The target was a GyrI-like domain containing protein from Eubacteriales, possibly just one domain of the full protein. Its binding site combined an exposed β-strand edge with neighboring helices and loops rich in aromatic and acidic side chains.

Target sequence: MREGEYIVCHFEAEDFEHLVMDAVYKAHRYLFETWLPNHSMNVSPFAAERYPSHSPDTTSMEIWVKPV

Starting binder, an 89-residue miniprotein: SPKITVSVSRANEEELIHERPLKIREAIFRSGDEVSDDAVKEALEFIKEQPPPVGRQFARRVETVVRKRNSPEKAERLIAEIRRALAAQ

Structure prediction before any mutation:
Amino acid sequence: MREGEYIVCHFEAEDFEHLVMDAVYKAHRYLFETWLPNHSMNVSPFAAERYPSHSPDTTSMEIWVKPV
Amino acid sequence: SPKITVSVSRANEEELIHERPLKIREAIFRSGDEVSDDAVKEALEFIKEQPPPVGRQFARRVETVVRKRNSPEKAERLIAEIRRALAAQ
């Protein structure tokens, strides 16, 4: 098993609908347009969206990107 | 306002490969348009490639978007199709 370090953007919303219809887009915009530029970081084309909990009531998600 | 935090974490690359955004996920989730039958069919092909818990979570996201962007009648039909496809696995 090959491990690597990732930049993980964790975000939450009040419910699943707001999570996937609003919060995920705001998190993507913040990560790529604000956080990464402010830290002078570039990332590979790889990106994953992960749910830390598989509960149907989950209110959080993660965006995983790999620094180059 | 949503809470957003950024950190560094380690993971096995294998565990992340099935959660990469796909072109069809991008089209469904970023478009403001009605979700088509073809888009749902392609989403179901992606879901079949995932571990079952990941596939079910992705399907729930697709159902949420379908419900918000389509008429109630079309949404009900598409959601029934998604659930039928999941049950057949």

The binder's first strand paired with the target's backbone from Gly4 to Glu12, while its fourth helix lay against the target's Phe16, Val20, Met21 and the loop following Tyr51. All structures and binding effects here were computed, not observed in an experiment. Each mutant was compared with the parent, meaning the best design up to that point. Mutations and the residues they replaced always belong to the binder, and the partners they touched belong to the target.

The first mutant was V6I/V54Q/Q57H. Val6 had packed against the target's Cys9 and Trp35, Val54 had grazed His54, and Gln57 had rested on Tyr51 and His54. The combination was predicted to improve binding and became the parent. Ile6 reached Tyr30 as well, while Gln54 and His57 both packed on Tyr51 and hydrogen-bonded to the backbone at Tyr51 and Ser55, respectively. Polar side chains probably suited this loop because its backbone offered them partners.

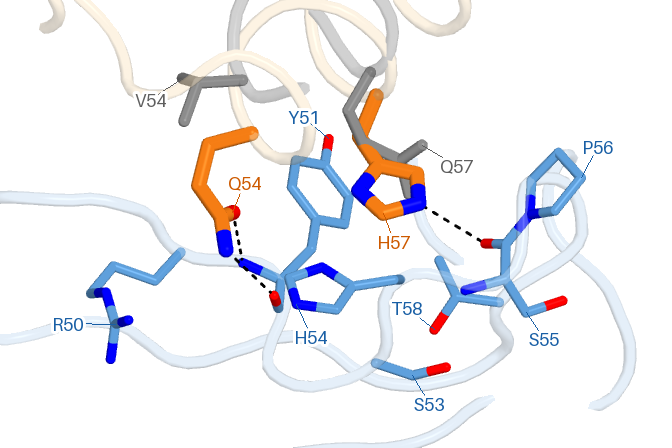
Q57H and V54Q near the target's Tyr51, His54 and Ser55, with old side chains in gray, new ones in orange and target residues in blue. The close-ups each come from a single predicted structure, whose polar contacts are dashed; the text counts only contacts that most of the models share.

In S9N/L22A/R61L, Ser9 had paired with the target's Tyr6 backbone, Leu22 had made only glancing contacts, and Arg61 had combined packing on Phe16, Val20 and Val24 with a salt bridge to Glu49. Predicted binding was impaired. Asn9 kept the strand pairing, but Leu61 preserved only part of the packing and had no charge to offer Glu49, a likely cost.

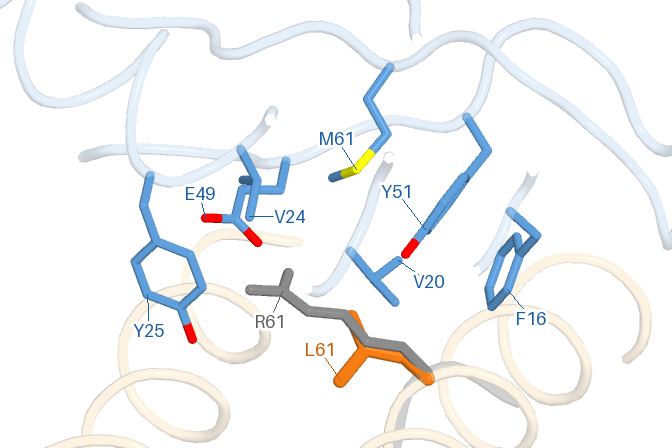
R61L among the target's Phe16, Val20, Val24 and Glu49.

L16M/R60K/T64I changed two helices. Leu16 had sat against the target's Tyr6, Phe46 and Trp64, Arg60 had engaged Phe16, Pro56 and Asp57, and Thr64 had touched Val20 and Met21. These mutations were predicted to impair binding severely. No reliable bound arrangement emerged, so there were no contacts to explain why.

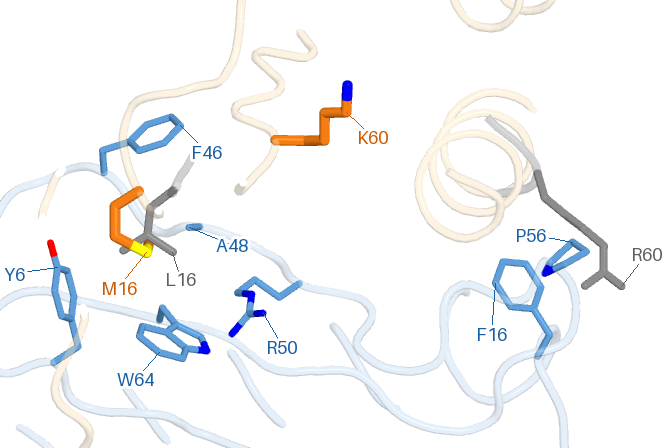
L16M and R60K with the target's Tyr6, Phe16, Phe46, Pro56 and Trp64.

L16A/R25M/Q54N again replaced the leucine in that aromatic patch, along with Arg25, which bonded to the target's His28 and Glu49, and Gln54, the partner of Tyr51. A large impairment of binding was predicted. Ala16 left the aromatic rings, Met25 touched Glu49 without a salt bridge, and Asn54 found no stable partner. Each loss could have contributed.

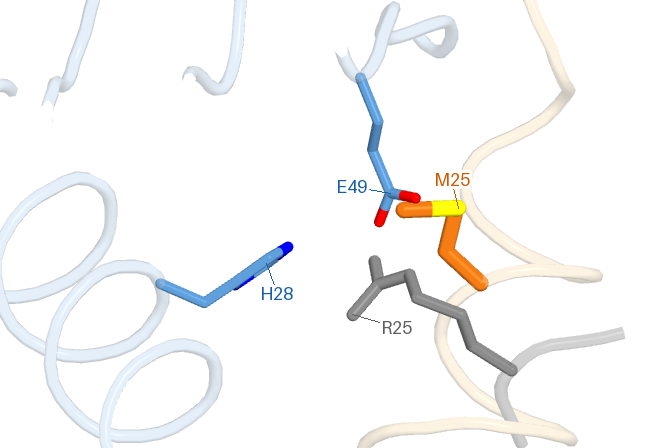
R25M beside the target's His28 and Glu49.

K3P/I17A/R25D altered Lys3, whose backbone paired with the target's Glu12, Ile17, which touched Ala48, and the positively charged Arg25. The mutant was predicted to impair binding. The binder shifted, and all three positions lost their former interactions. Proline has no backbone NH to donate, and aspartate was probably a poor neighbor for the acidic Glu49.

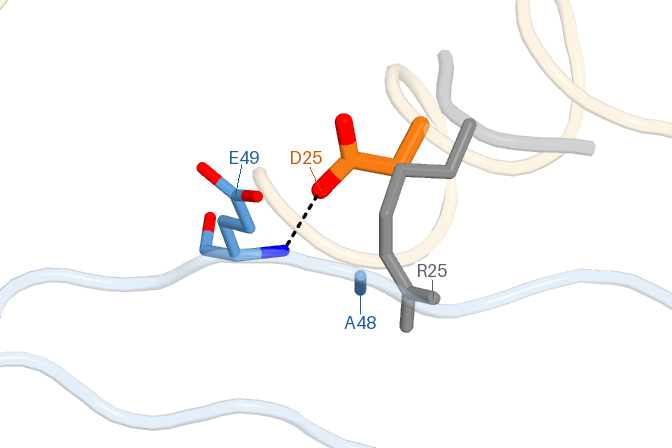
R25D near the target's Ala48 and Glu49, with the parent overlaid on the mutant's pose.

Next came K3R/H57L/T64I. Lys3 had paired with the target's Glu12, His57 had nestled among Tyr51, Ser55, Pro56 and Thr58, and Thr64 had met Val20 and Met21. Modelled binding was greatly impaired, and the binder could not be placed with confidence. Leucine could not have made the histidine's side-chain hydrogen bond, although that explanation remained a guess.

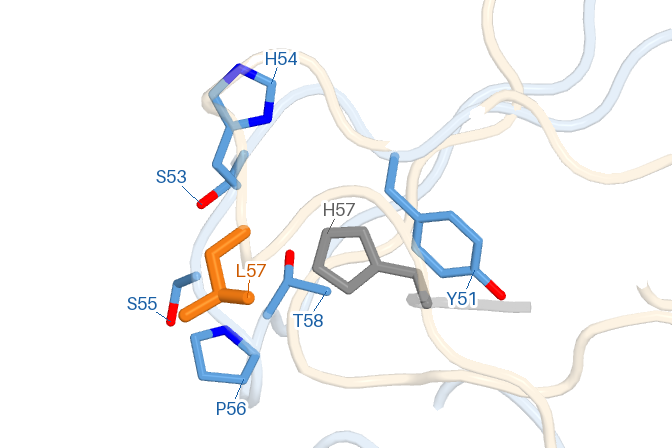
H57L by the target's Tyr51, Ser55, Pro56 and Thr58, with the mutant overlaid on the parent's pose.

In V8S/E19L/E34P, Val8 had leaned on the target's Glu5, Glu19 had brushed Ala47, and Glu34 had no lasting partner. This set was predicted to improve binding and was carried forward as the parent. Ser8 hydrogen-bonded to Glu5, while Leu19 paired with the Glu49 backbone and packed on Arg50. The binder's adjacent Arg20 and Pro21 also gained contacts, though Pro34 made none. A polar partner for Glu5 and a better-seated loop were both plausible benefits.

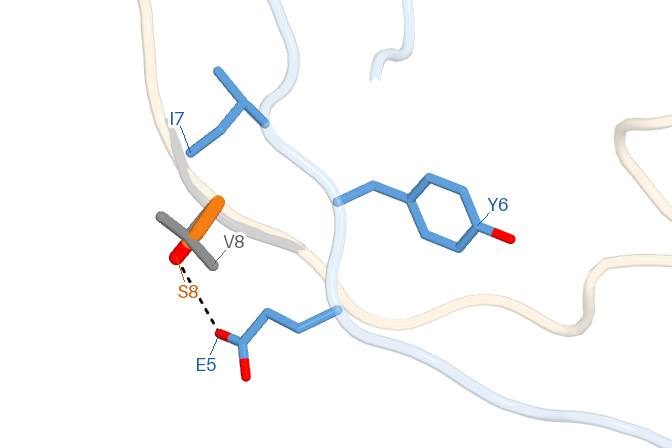
V8S alongside the target's Glu5, Tyr6 and Ile7.

L16F/R30V/Q54N targeted Leu16, which now touched the target's Ala48 as well as the aromatic patch, Arg30 on Tyr25, and Gln54 on Tyr51. It was predicted to impair binding sharply. Phe16 missed Phe46, Val30 lost Tyr25, and Asn54 only skimmed Glu49. The binder's Leu19 also lost its backbone pairing, perhaps because the bulkier ring disturbed the loop.

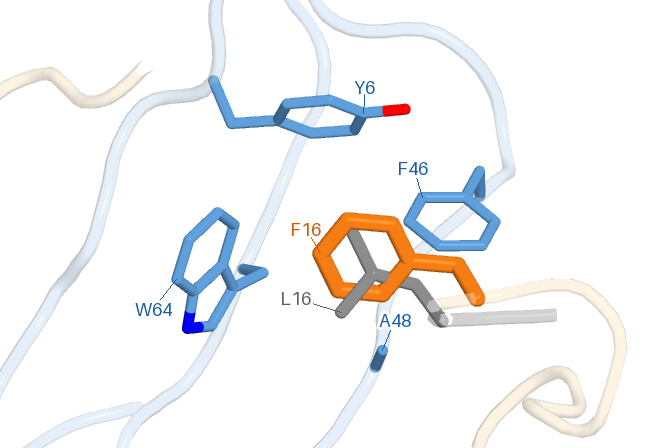
L16F against the target's Tyr6, Phe46, Ala48 and Trp64.

With K3R/N12S/K68H, the outgoing residues were Lys3 at the target's Glu12, Asn12 on Met1, and Lys68, which packed on Met21 and formed a salt bridge with Glu17. The prediction was for impaired binding. Arg3 kept the backbone pairing, Ser12 lost Met1, and His68 traded the salt bridge for a hydrogen bond. The binder's Arg10 also lost its bridge to Glu3, so weaker charge pairing may have been responsible.

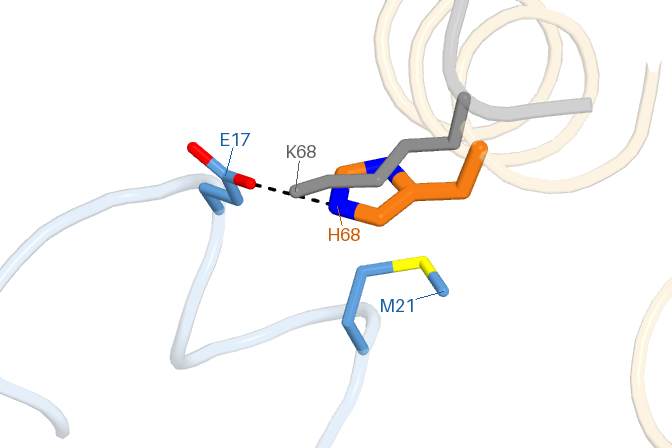
K68H next to the target's Glu17 and Met21.

P21I/Q54G/R60N replaced Pro21 on the target's Glu49, Gln54 on Tyr51, and Arg60, which lay on Phe16 and bonded to the Pro56 backbone. Computed binding was heavily impaired. Ile21 added Ala48, but Gly54 lost contact and Asn60 retained only Phe16. The fourth helix had given up hydrogen bonds to the target's loop, probably for lack of reach.

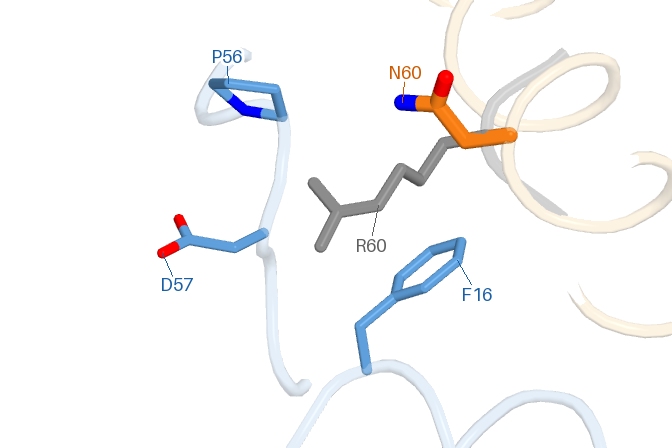
R60N with the target's Phe16, Pro56 and Asp57.

I4P/I6F/R60K revisited Arg60 and changed the strand, where Ile4 had packed on the target's Ala27 and Tyr30, and Ile6 on Cys9, Tyr30 and Trp35. Predicted binding was about the same, and the parent stayed. Pro4 moved to Cys9 and Phe11, Phe6 added Leu31, and Lys60 kept the arginine's contacts while forming a salt bridge with Asp57. The binder's Lys3 lost its backbone pairing, so gains and losses may have cancelled.

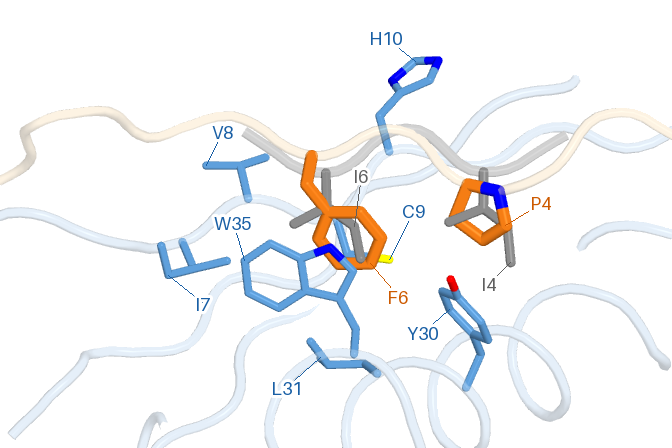
I6F and I4P near the target's Cys9, Tyr30, Leu31 and Trp35.

In S9A/P21L/Q54Y, Ser9 had met the target's Tyr6 and Trp64, Pro21 had rested on Glu49, and Gln54 had held Tyr51. Together the mutations were predicted to impair binding. Ala9 preserved the serine's contacts, but neither Leu21 nor Tyr54 settled on the target, and the binder's Arg25 lost its salt bridge to Glu49. The cost therefore seemed to lie outside the strand.

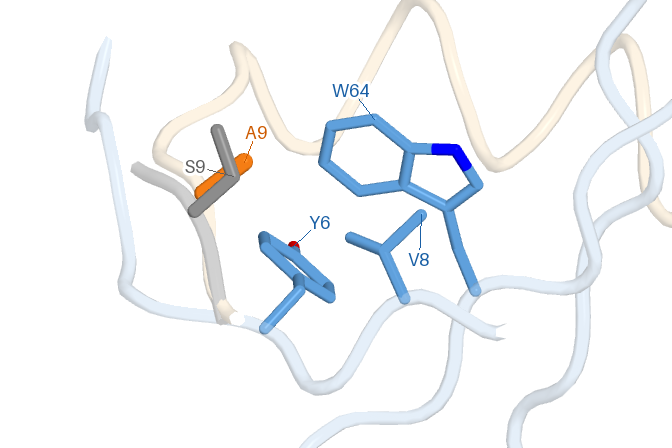
S9A beside the target's Tyr6, Val8 and Trp64.

I4S/E14L/Q54N removed Ile4 from the target's Ala27 and Tyr30, Glu14 from a faint contact with Met1, and Gln54 from Tyr51. The predicted result was a major impairment of binding. Ser4 only grazed its surroundings, and Leu14 had no steady partner. Since Asn54 did hydrogen-bond to the Glu49 and Tyr51 backbone this time, lost hydrophobic packing at position 4 was a reasonable suspect.

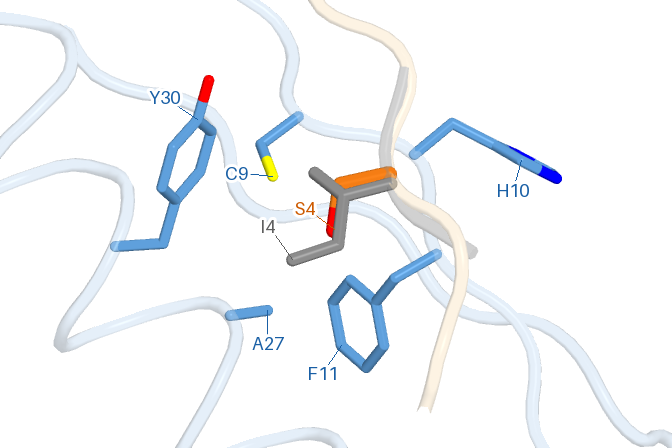
I4S among the target's Cys9, Phe11, Ala27 and Tyr30.

I6V/F29Q/Q54L shortened Ile6, which spanned the target's Cys9, Tyr30 and Trp35, and replaced Phe29 on Tyr25 and Gln54 on Tyr51. Binding was predicted to be strongly impaired. Val6 fell short of Tyr30, while Gln29 and Leu54 both came away from the target. Reduced contact with these tyrosines offered a likely explanation.

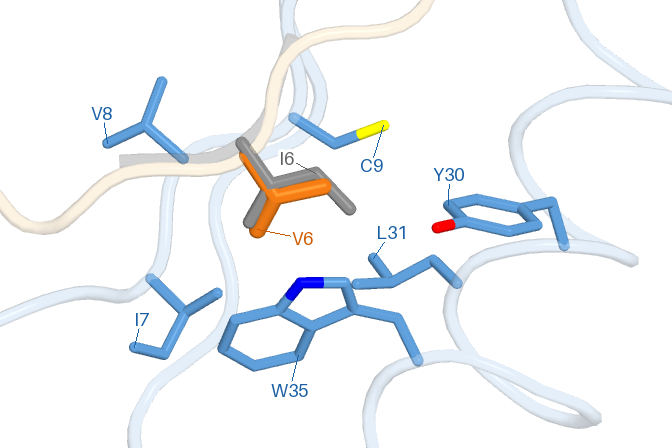
I6V facing the target's Cys9, Tyr30 and Trp35.

E49K/P51S/T64I changed two residues with no stable target contacts, plus Thr64, which by now touched only the target's Met21. It left predicted binding essentially unchanged and was not kept. Lys49 and Ser51 stayed off the interface, while Ile64 spread across Phe16, Glu17 and Met21. Small losses elsewhere may have offset the extra packing.

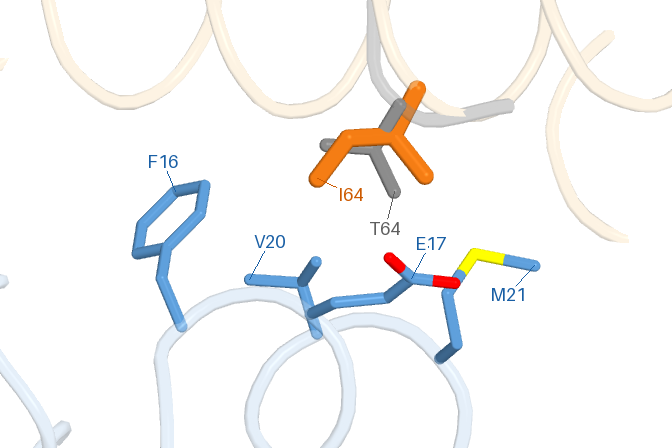
T64I with the target's Phe16, Glu17, Val20 and Met21.

In A11P/L19F/R61K, Ala11 had paired with the target's Gly4 backbone, Leu19 with that of Glu49, and Arg61 had touched Val20 and formed a salt bridge with Glu49. This mutant was predicted to impair binding substantially. The binder shifted, Phe19 paired with Ala47 instead, and Lys61 lost the bridge. Pro11 lost the Gly4 bond, and pairing also failed at binder positions 3 and 5, suggesting that proline had helped unsettle the strand.

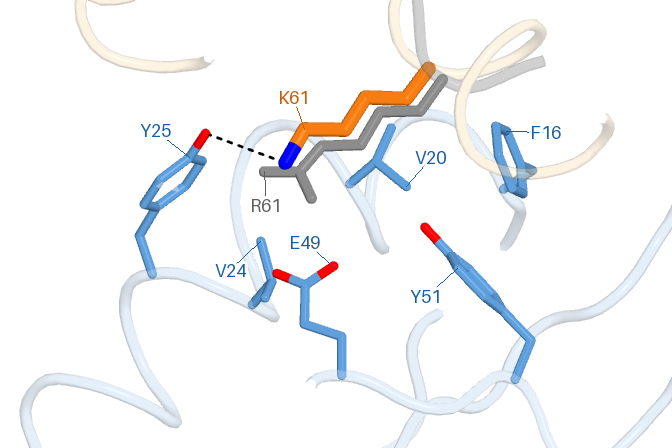
R61K near the target's Val20, Tyr25 and Glu49.

K3R/S9A/T64I combined changes at Lys3, paired with the target's Glu12, Ser9, against Tyr6 and Trp64, and Thr64, on Met21. The trio was predicted to improve binding and replaced the parent. Arg3 added a salt bridge to Glu12, Ala9 kept the existing contacts, and Ile64 again covered Phe16, Glu17 and Met21. Each mutation had appeared earlier in a mutant that was not kept, so any benefit apparently depended on its companions.

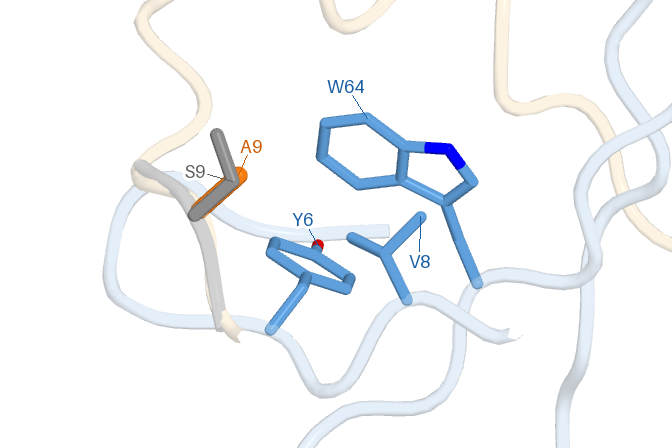
S9A with the target's Tyr6, Val8 and Trp64.

That mutant was the best design overall, with a confidently modelled interface and predicted binding far better than at the start. It carried K3R/V6I/V8S/S9A/E19L/E34P/V54Q/Q57H/T64I.

Final sequence: SPRITISSARANEEELIHLRPLKIREAIFRSGDPVSDDAVKEALEFIKEQPPPQGRHFARRVEIVVRKRNSPEKAERLIAEIRRALAAQ

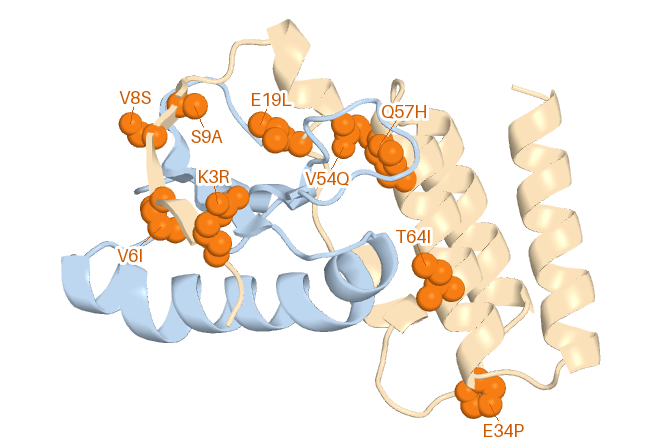
The final complex, with the target in pale blue, the binder in pale orange and side chains that differ from the start as orange spheres.

The predictions favored a binder whose strand paired unbroken with the target's edge from Gly4 to Glu12. Hydrophobic side chains at binder positions 4 and 6 covered the target's Ala27, Tyr30 and Trp35, with small residues at 9 and 11 beside Trp64. Leucine was favored at 16 and 19, although their partners changed in the final model, where Leu19 lay on the target's Trp64 and Leu16 on its N-terminus.

On the fourth helix, the favored pattern was polar Gln54 and His57 against the target's Tyr51 loop, a long basic residue at 60, and Ile64 over the target's Phe16 and Met21. Positive charges at binder positions 3, 10, 25, 61 and 68 met the target's Glu12, Glu5, Glu49 and Glu17. Because mutations always came in groups, no single one was proven decisive. Still, the predictions argued against replacing the binder's Leu16 or Gln54, shrinking its hydrophobic strand residues, putting proline where its backbone had to pair, or removing the arginines facing the target's Glu49.